A loop tyrosine is the landmark of this site on a bacterial tripartite tricarboxylate transporter substrate binding protein. The starting nanobody surrounds it with framework, CDR2 and CDR3 residues, pairs CDR3 with the adjoining strand, and rests CDR1 and CDR2 against nearby helices.

Target: GWTALAKARPDGYTIGATSQPSMVLVKALRGNVPFELGDFKYICNFQIDPLIWAVNKGSKFKSAADVVDFAKKNPGKLNVAGDGPQSNVQLQHLINEKTLAMKSNFVPYSGSGPALTALMGDQVDIALTTMSAAASHVESGRIVPLVMFYDEKIEGADVRSSKEVFGKAIPSAGTAMRGVAAPKNVDPKVAAALEKAFEEVTKNPEFKKQAKSLGLIIKFIGSKESQKLVEESNAIVEEYKSLF

Starting nanobody: QVQLQESGGGLVQAGGSLRLSCAASGRTFGILAMGWFRKAPGKEREFVAAIMSKVDDPYYADSVKGRFAFSRDNAKNTVYLQMNSLKPEDTAVYYCVAVASTSFNLRDPESYNYWGQGTQVTVSS

Backbone model:
Amino acid sequence: GWTALAKARPDGYTIGATSQPSMVLVKALRGNVPFELGDFKYICNFQIDPLIWAVNKGSKFKSAADVVDFAKKNPGKLNVAGDGPQSNVQLQHLINEKTLAMKSNFVPYSGSGPALTALMGDQVDIALTTMSAAASHVESGRIVPLVMFYDEKIEGADVRSSKEVFGKAIPSAGTAMRGVAAPKNVDPKVAAALEKAFEEVTKNPEFKKQAKSLGLIIKFIGSKESQKLVEESNAIVEEYKSLF
Amino acid sequence: QVQLQESGGGLVQAGGSLRLSCAASGRTFGILAMGWFRKAPGKEREFVAAIMSKVDDPYYADSVKGRFAFSRDNAKNTVYLQMNSLKPEDTAVYYCVAVASTSFNLRDPESYNYWGQGTQVTVSS
């Protein structure tokens, strides 16, 4: 994957998929990773997948404010399902706890599926999960989204953002982003052409329709901003590193 | 859900020319590159040429550079390979190929999601 991309010739023949903040987390938290974040030219991101707090239908928590109030009054007693350890979900969980000044119990599962199963089986109080993983269960009414941890407006998203609910910005570094990169020294003209090609694909109505049916959010983020987001993600991950 | 149809193959004398065409149909919106591979008897599939969406300059294998010219007609979802100064070693089945993945190496046949049925090119000495 990323190691092979880092070592590939920068001749315009090779590109690779990226996943953020996963690349940053892997580099920061795992030993002997043979790539550097600077080994890549980040061409774009084209898909985002924000995290939400979700509750089982019939939960005593009717709002995100209820969740925060409970966690503050009962430190360590709120059980929050997440996916695997050292993940974007755990990162966002730690950010949420610090920013909202609350303490809870993070319960990692082997992925979003098991975490949501645990939520629907009342084994945990809430889940912190991606919008895409929750989409079918939200549509069916089995689970209810309380808040989305992403500040920008997302067309078609019915759940309120954390900024709307809490009146302050919460870093959204746990938001999953899919994109593409090339080796760092790729010809800038090739990089620009690739950026334009992916922008055109993301504007295609059939592409957007397919993504929507899977609960995926198409958002094109060009090369300069994608590079900045990697740098910002790295800074935040370093800030929270000791809490993992 | 992408179908690729080659045409234009045939028998030609060494030094001659052929023009291959490949029409793409179906759900073509996600195609990021189109190109040509060839398979000669007893040899592995070999990269010939490719062009990325929105890039004007094609990529060529060293063995065909200067002799083959790749072009495209975006309105018709069709690519062309003009093959000049043909040599007996150019004899092969030529496959039109397309990439619809966000991770690829244009030289790697495993990167290509879609393959045509192939068209035979035979260059007699």

The structures and binding outcomes here are predictions, with no measured affinities behind them. Numbering is sequential along each chain, and every substitution is made in the template, the best nanobody so far.

Trial 1 combines S to G at position 103 with R to L at position 107, and predicted binding is much weaker. In CDR3, S103 lies against target G16, while R107 forms a salt bridge with target D11 and leans on Y13. The variant cannot be placed reliably. A looser backbone or the lost charge could be responsible, but the pair does not separate them.

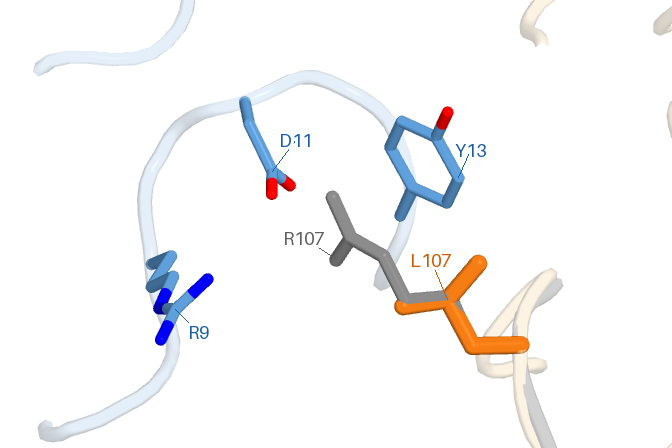
R to L at position 107, overlaid on the template's pose, with the old side chain gray, the new one orange and target R9, D11 and Y13 blue. The close-ups each come from a single predicted structure, whose polar contacts are dashed; a bond that most other predictions lack is treated as absent in the text.

Trial 2, N to Y at position 105, is strongly disfavored by the calculation. N105 in CDR3 hydrogen bonds to target T14, and with tyrosine no dependable binding mode emerges. The ring may be too bulky to sit beside the strand.

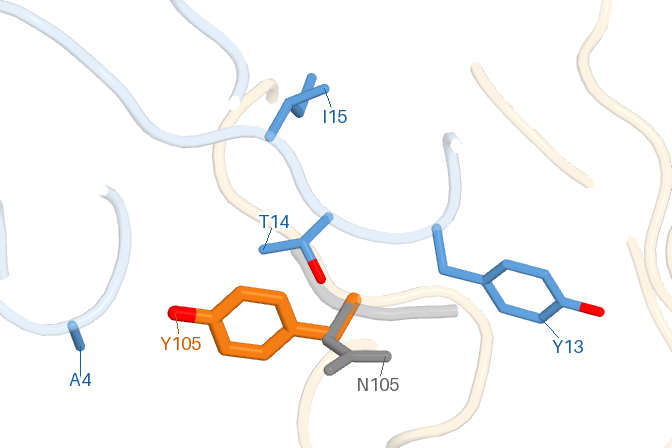
N to Y at position 105, overlaid on the template's pose near target A4, Y13, T14 and I15.

Trial 3 makes N to Q at position 105, and predicted binding is far weaker. Glutamine keeps the amide that bonded to target T14, yet the complex becomes uncertain. Even one extra methylene appears hard to accommodate.

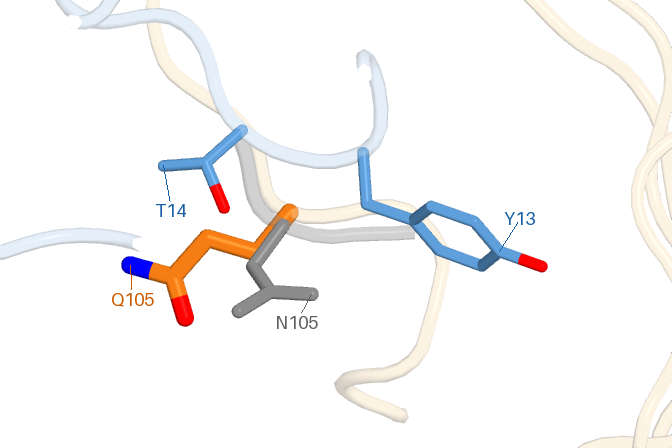
N to Q at position 105, overlaid on the template's pose beside target Y13 and T14.

Trial 4 pairs R to H at position 27 with F to W at position 104, and the calculation favors the result. In CDR1, R27's salt bridge to target E206 gives way to a glancing contact between H27 and target Q210. In CDR3, W104 keeps phenylalanine's backbone hydrogen bond and packing with target I15, and also reaches L194 and F198. Binder L32 and K54 gain contacts with target A197 and K196, respectively. The larger ring plausibly fills hydrophobic space between strand and helix, though neither substitution is tested alone. Both enter the template.

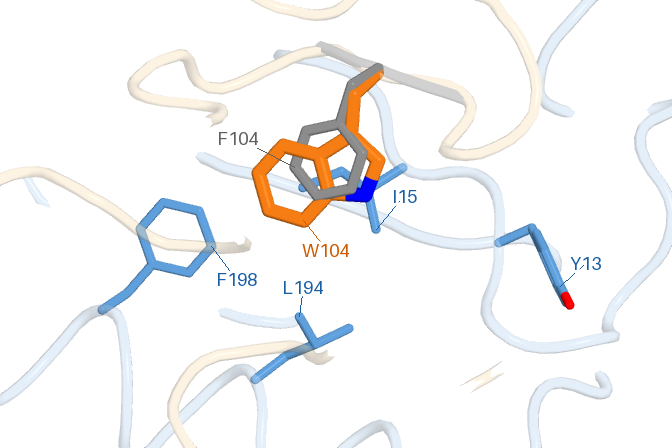
F to W at position 104, with target Y13, I15, L194 and F198.

In trial 5, S to I at position 101 makes predicted binding much weaker. The CDR3 serine only grazes target F198, and the variant has no reliable placement. So light a contact does not explain the loss, although a branched side chain might distort the loop.

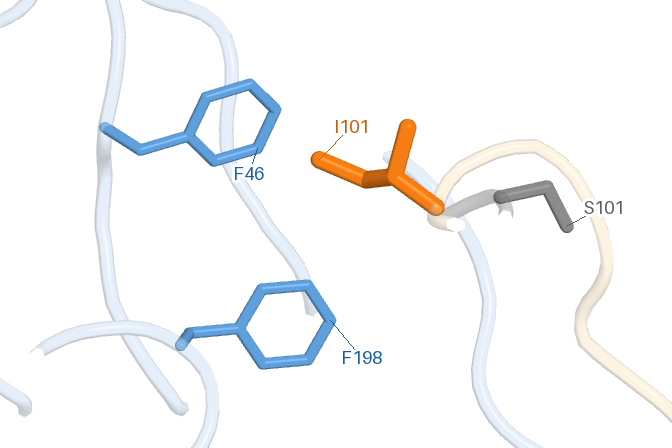
S to I at position 101, overlaid on the template's pose near target F46 and F198.

Trial 6 introduces L to K at position 32, which the calculation heavily disfavors. L32 in CDR1 sits against target A197 and F198, whereas the lysine variant finds no convincing fit. Burying a charge on this nonpolar patch is the likely cost.

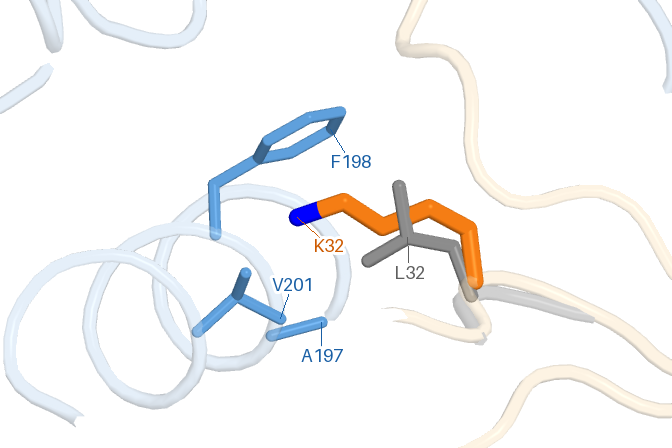
L to K at position 32, overlaid on the template's pose by target A197, F198 and V201.

With trial 7, S to R at position 53, predicted binding is stronger. The CDR2 serine scarcely reaches target A197. Arginine lies against that residue and forms a salt bridge with target E200, which binder K54 also engages. Its length and positive tip seem well suited to this acidic spot on the helix, and R53 joins the template.

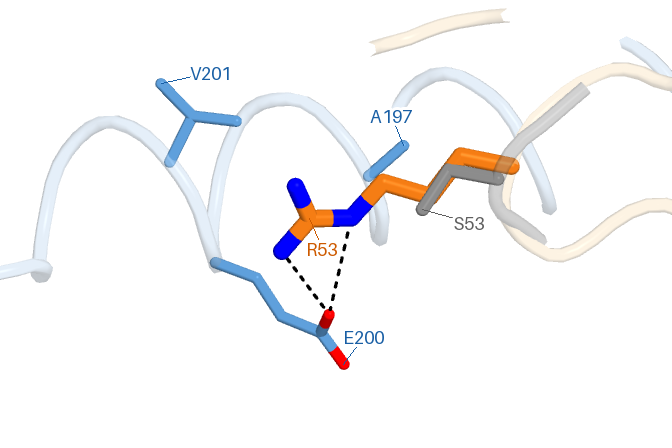
S to R at position 53, with target A197, E200 and V201.

Trial 8 tests R to I at position 107, and predicted binding is far weaker. Arginine pairs with target D11 and rests on Y13, despite the like charge of target R9 nearby. With isoleucine the binding mode is uncertain, perhaps because a short, branched side chain supplies neither the charge nor the reach.

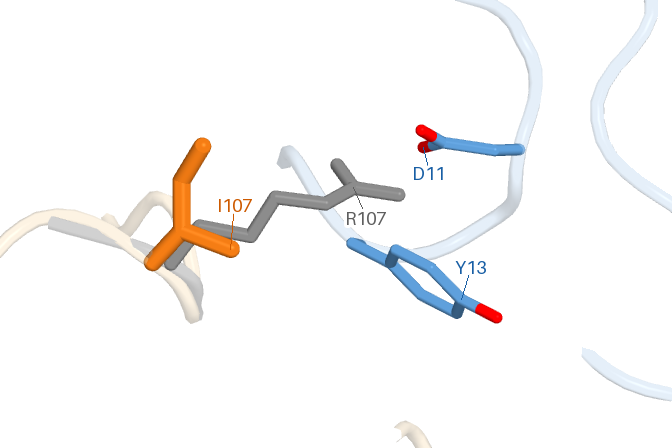
R to I at position 107, with target D11 and Y13.

Trial 9, R to L at position 53, is strongly disfavored by the calculation. Leucine holds no lasting contact, giving up both target A197 and the E200 salt bridge. Elsewhere, binder K54 loses target K196, and target F198 touches binder T102 in place of W104. The result suggests that arginine's charge and length matter here.

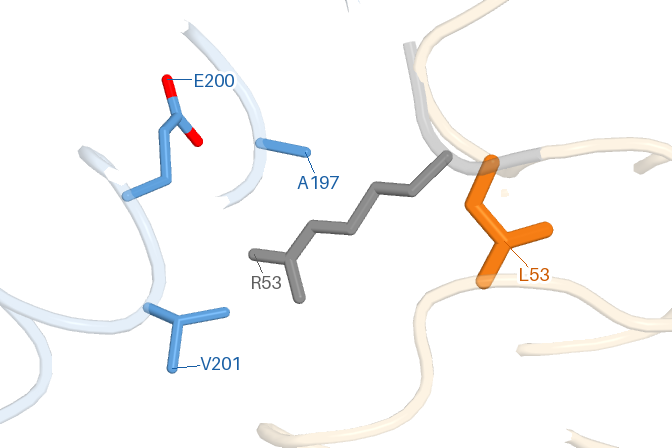
R to L at position 53, with target A197, E200 and V201.

Trial 10 repeats N to Y at position 105 on the current template, and predicted binding is again much weaker. By now N105 only brushes target Y13 and T14, yet tyrosine still leaves the complex unresolved. Crowding or loop shape is therefore a likelier cause than a lost hydrogen bond.

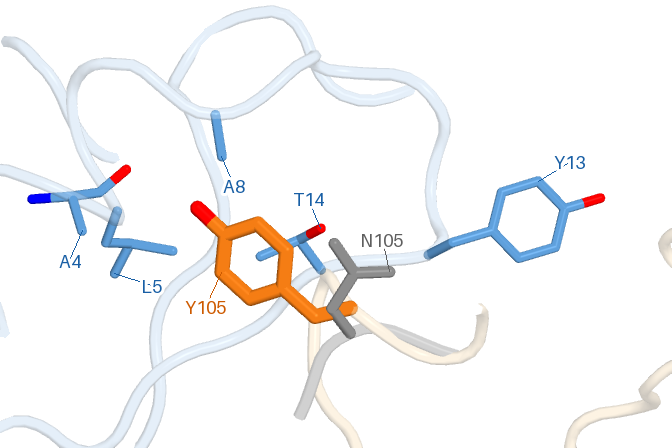
N to Y at position 105, overlaid on the template's pose among target A4, L5, A8, Y13 and T14.

In trial 11, N to K at position 105 is sharply disfavored by the calculation. Asparagine's light contact with target Y13 and T14 gives way to no dependable placement. Aromatic, amide and charged replacements all fare alike, and their greater size is a plausible common cause.

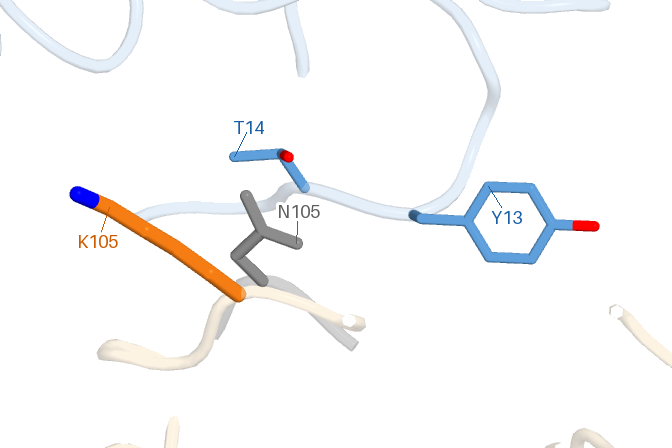
N to K at position 105, overlaid on the template's pose beside target Y13 and T14.

Trial 12 makes R to M at position 53, giving much weaker predicted binding. Methionine keeps neither the contact with target A197 nor the bridge to E200, and a new backbone hydrogen bond from binder Y60 to target Y13 does not compensate. A long, flexible side chain apparently falls short without the charge.

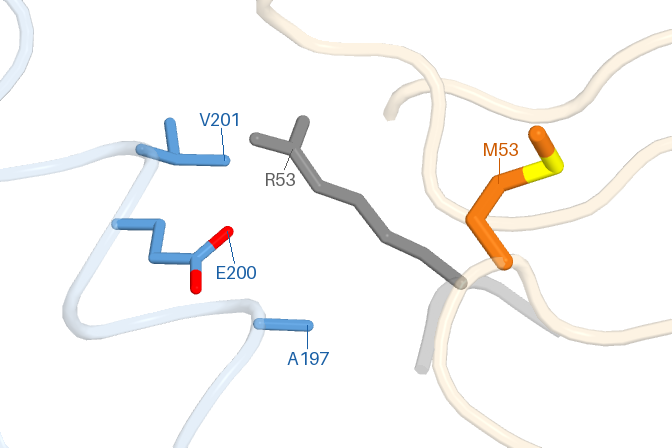
R to M at position 53, with target A197, E200 and V201.

Trial 13 brings G to L at position 30, and predicted binding is stronger. The CDR1 glycine makes only marginal contact with target V201, while leucine settles against target F207, which binder F29 also touches. Covering more of that aromatic ring probably accounts for the gain. L30 is carried into the template.

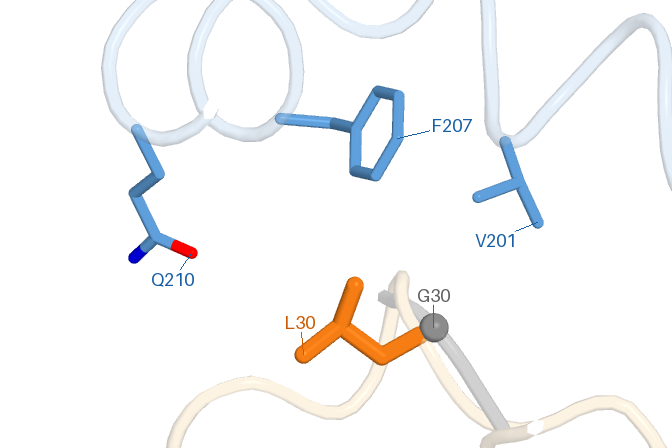
G to L at position 30, with target V201, F207 and Q210.

Trial 14 combines T to W at position 102 with W to H at position 104, and the calculation strongly disfavors the pair. T102 shares a backbone hydrogen bond with target A17 and nestles against F46 and V180, while binder W104 spans target I15, L194 and F198. The variant has no trustworthy binding mode. Tryptophan may overfill one space, or the smaller, more polar histidine may underfill the other.

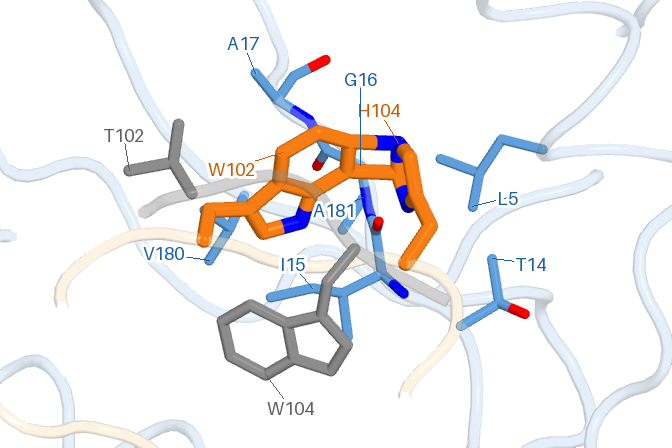
T to W at position 102 and W to H at position 104, overlaid on the template's pose near target T14, I15, G16, A17 and V180.

Trial 15 joins T to M at position 102 with R to M at position 107, and predicted binding is weaker. M102 keeps target F46 and reaches F198 and F207, but loses V180 and the backbone bond to A17. Binder M107 stays on target Y13 without the D11 salt bridge. Binder L32 gains target V201, and binder Y59 gains a hydrogen bond to the backbone of target D11. The added contacts seem not to repay the lost ones, though neither substitution can be blamed alone. A defined complex can evidently be modelled without that salt bridge.

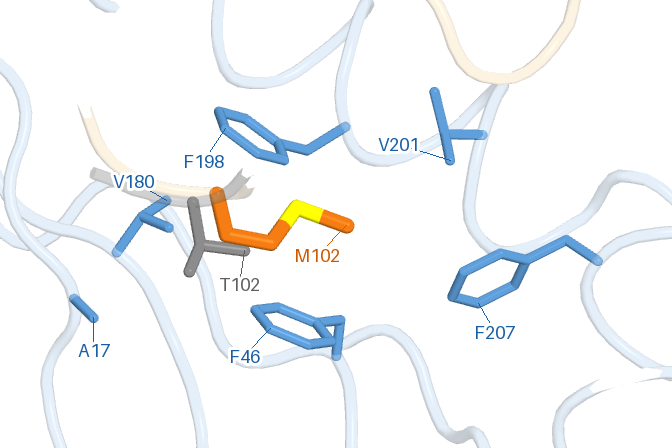
T to M at position 102, with target A17, F46, V180, F198, V201 and F207.

The best design overall is the template from trial 13, which carries H27, L30, R53 and W104. Its predicted binding is much stronger than that of the starting nanobody, and its interface is modelled with confidence, with H27 now hydrogen bonded to target Q210.

Final nanobody: QVQLQESGGGLVQAGGSLRLSCAASGHTFLILAMGWFRKAPGKEREFVAAIMRKVDDPYYADSVKGRFAFSRDNAKNTVYLQMNSLKPEDTAVYYCVAVASTSWNLRDPESYNYWGQGTQVTVSS

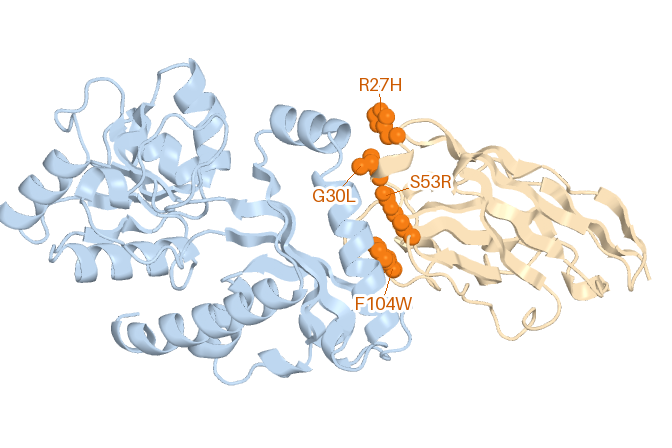
The final complex, with the target pale blue, the binder pale orange and the side chains that differ from the start as orange spheres.

The predictions favor a binder whose CDR3 runs along the target strand, with backbone hydrogen bonds from positions 102, 104 and 106 to target A17, I15 and Y13. Among the residues tried, they prefer compact threonine at 102, a large aromatic at 104 reaching target L194 and F198, and small polar side chains at 101 and 105. Arginine at 107 pairs with target D11 and joins binder F47, Y59 and L106 around target Y13.

On the helices, the calculation favors hydrophobic side chains at binder positions 30 and 32, covering target F207, A197 and F198, and a long, positive side chain at 53 that shares target E200 with binder K54. It disfavors added bulk at 101 or 105, lysine at 32, and nonpolar replacements for the arginines at 53 and 107.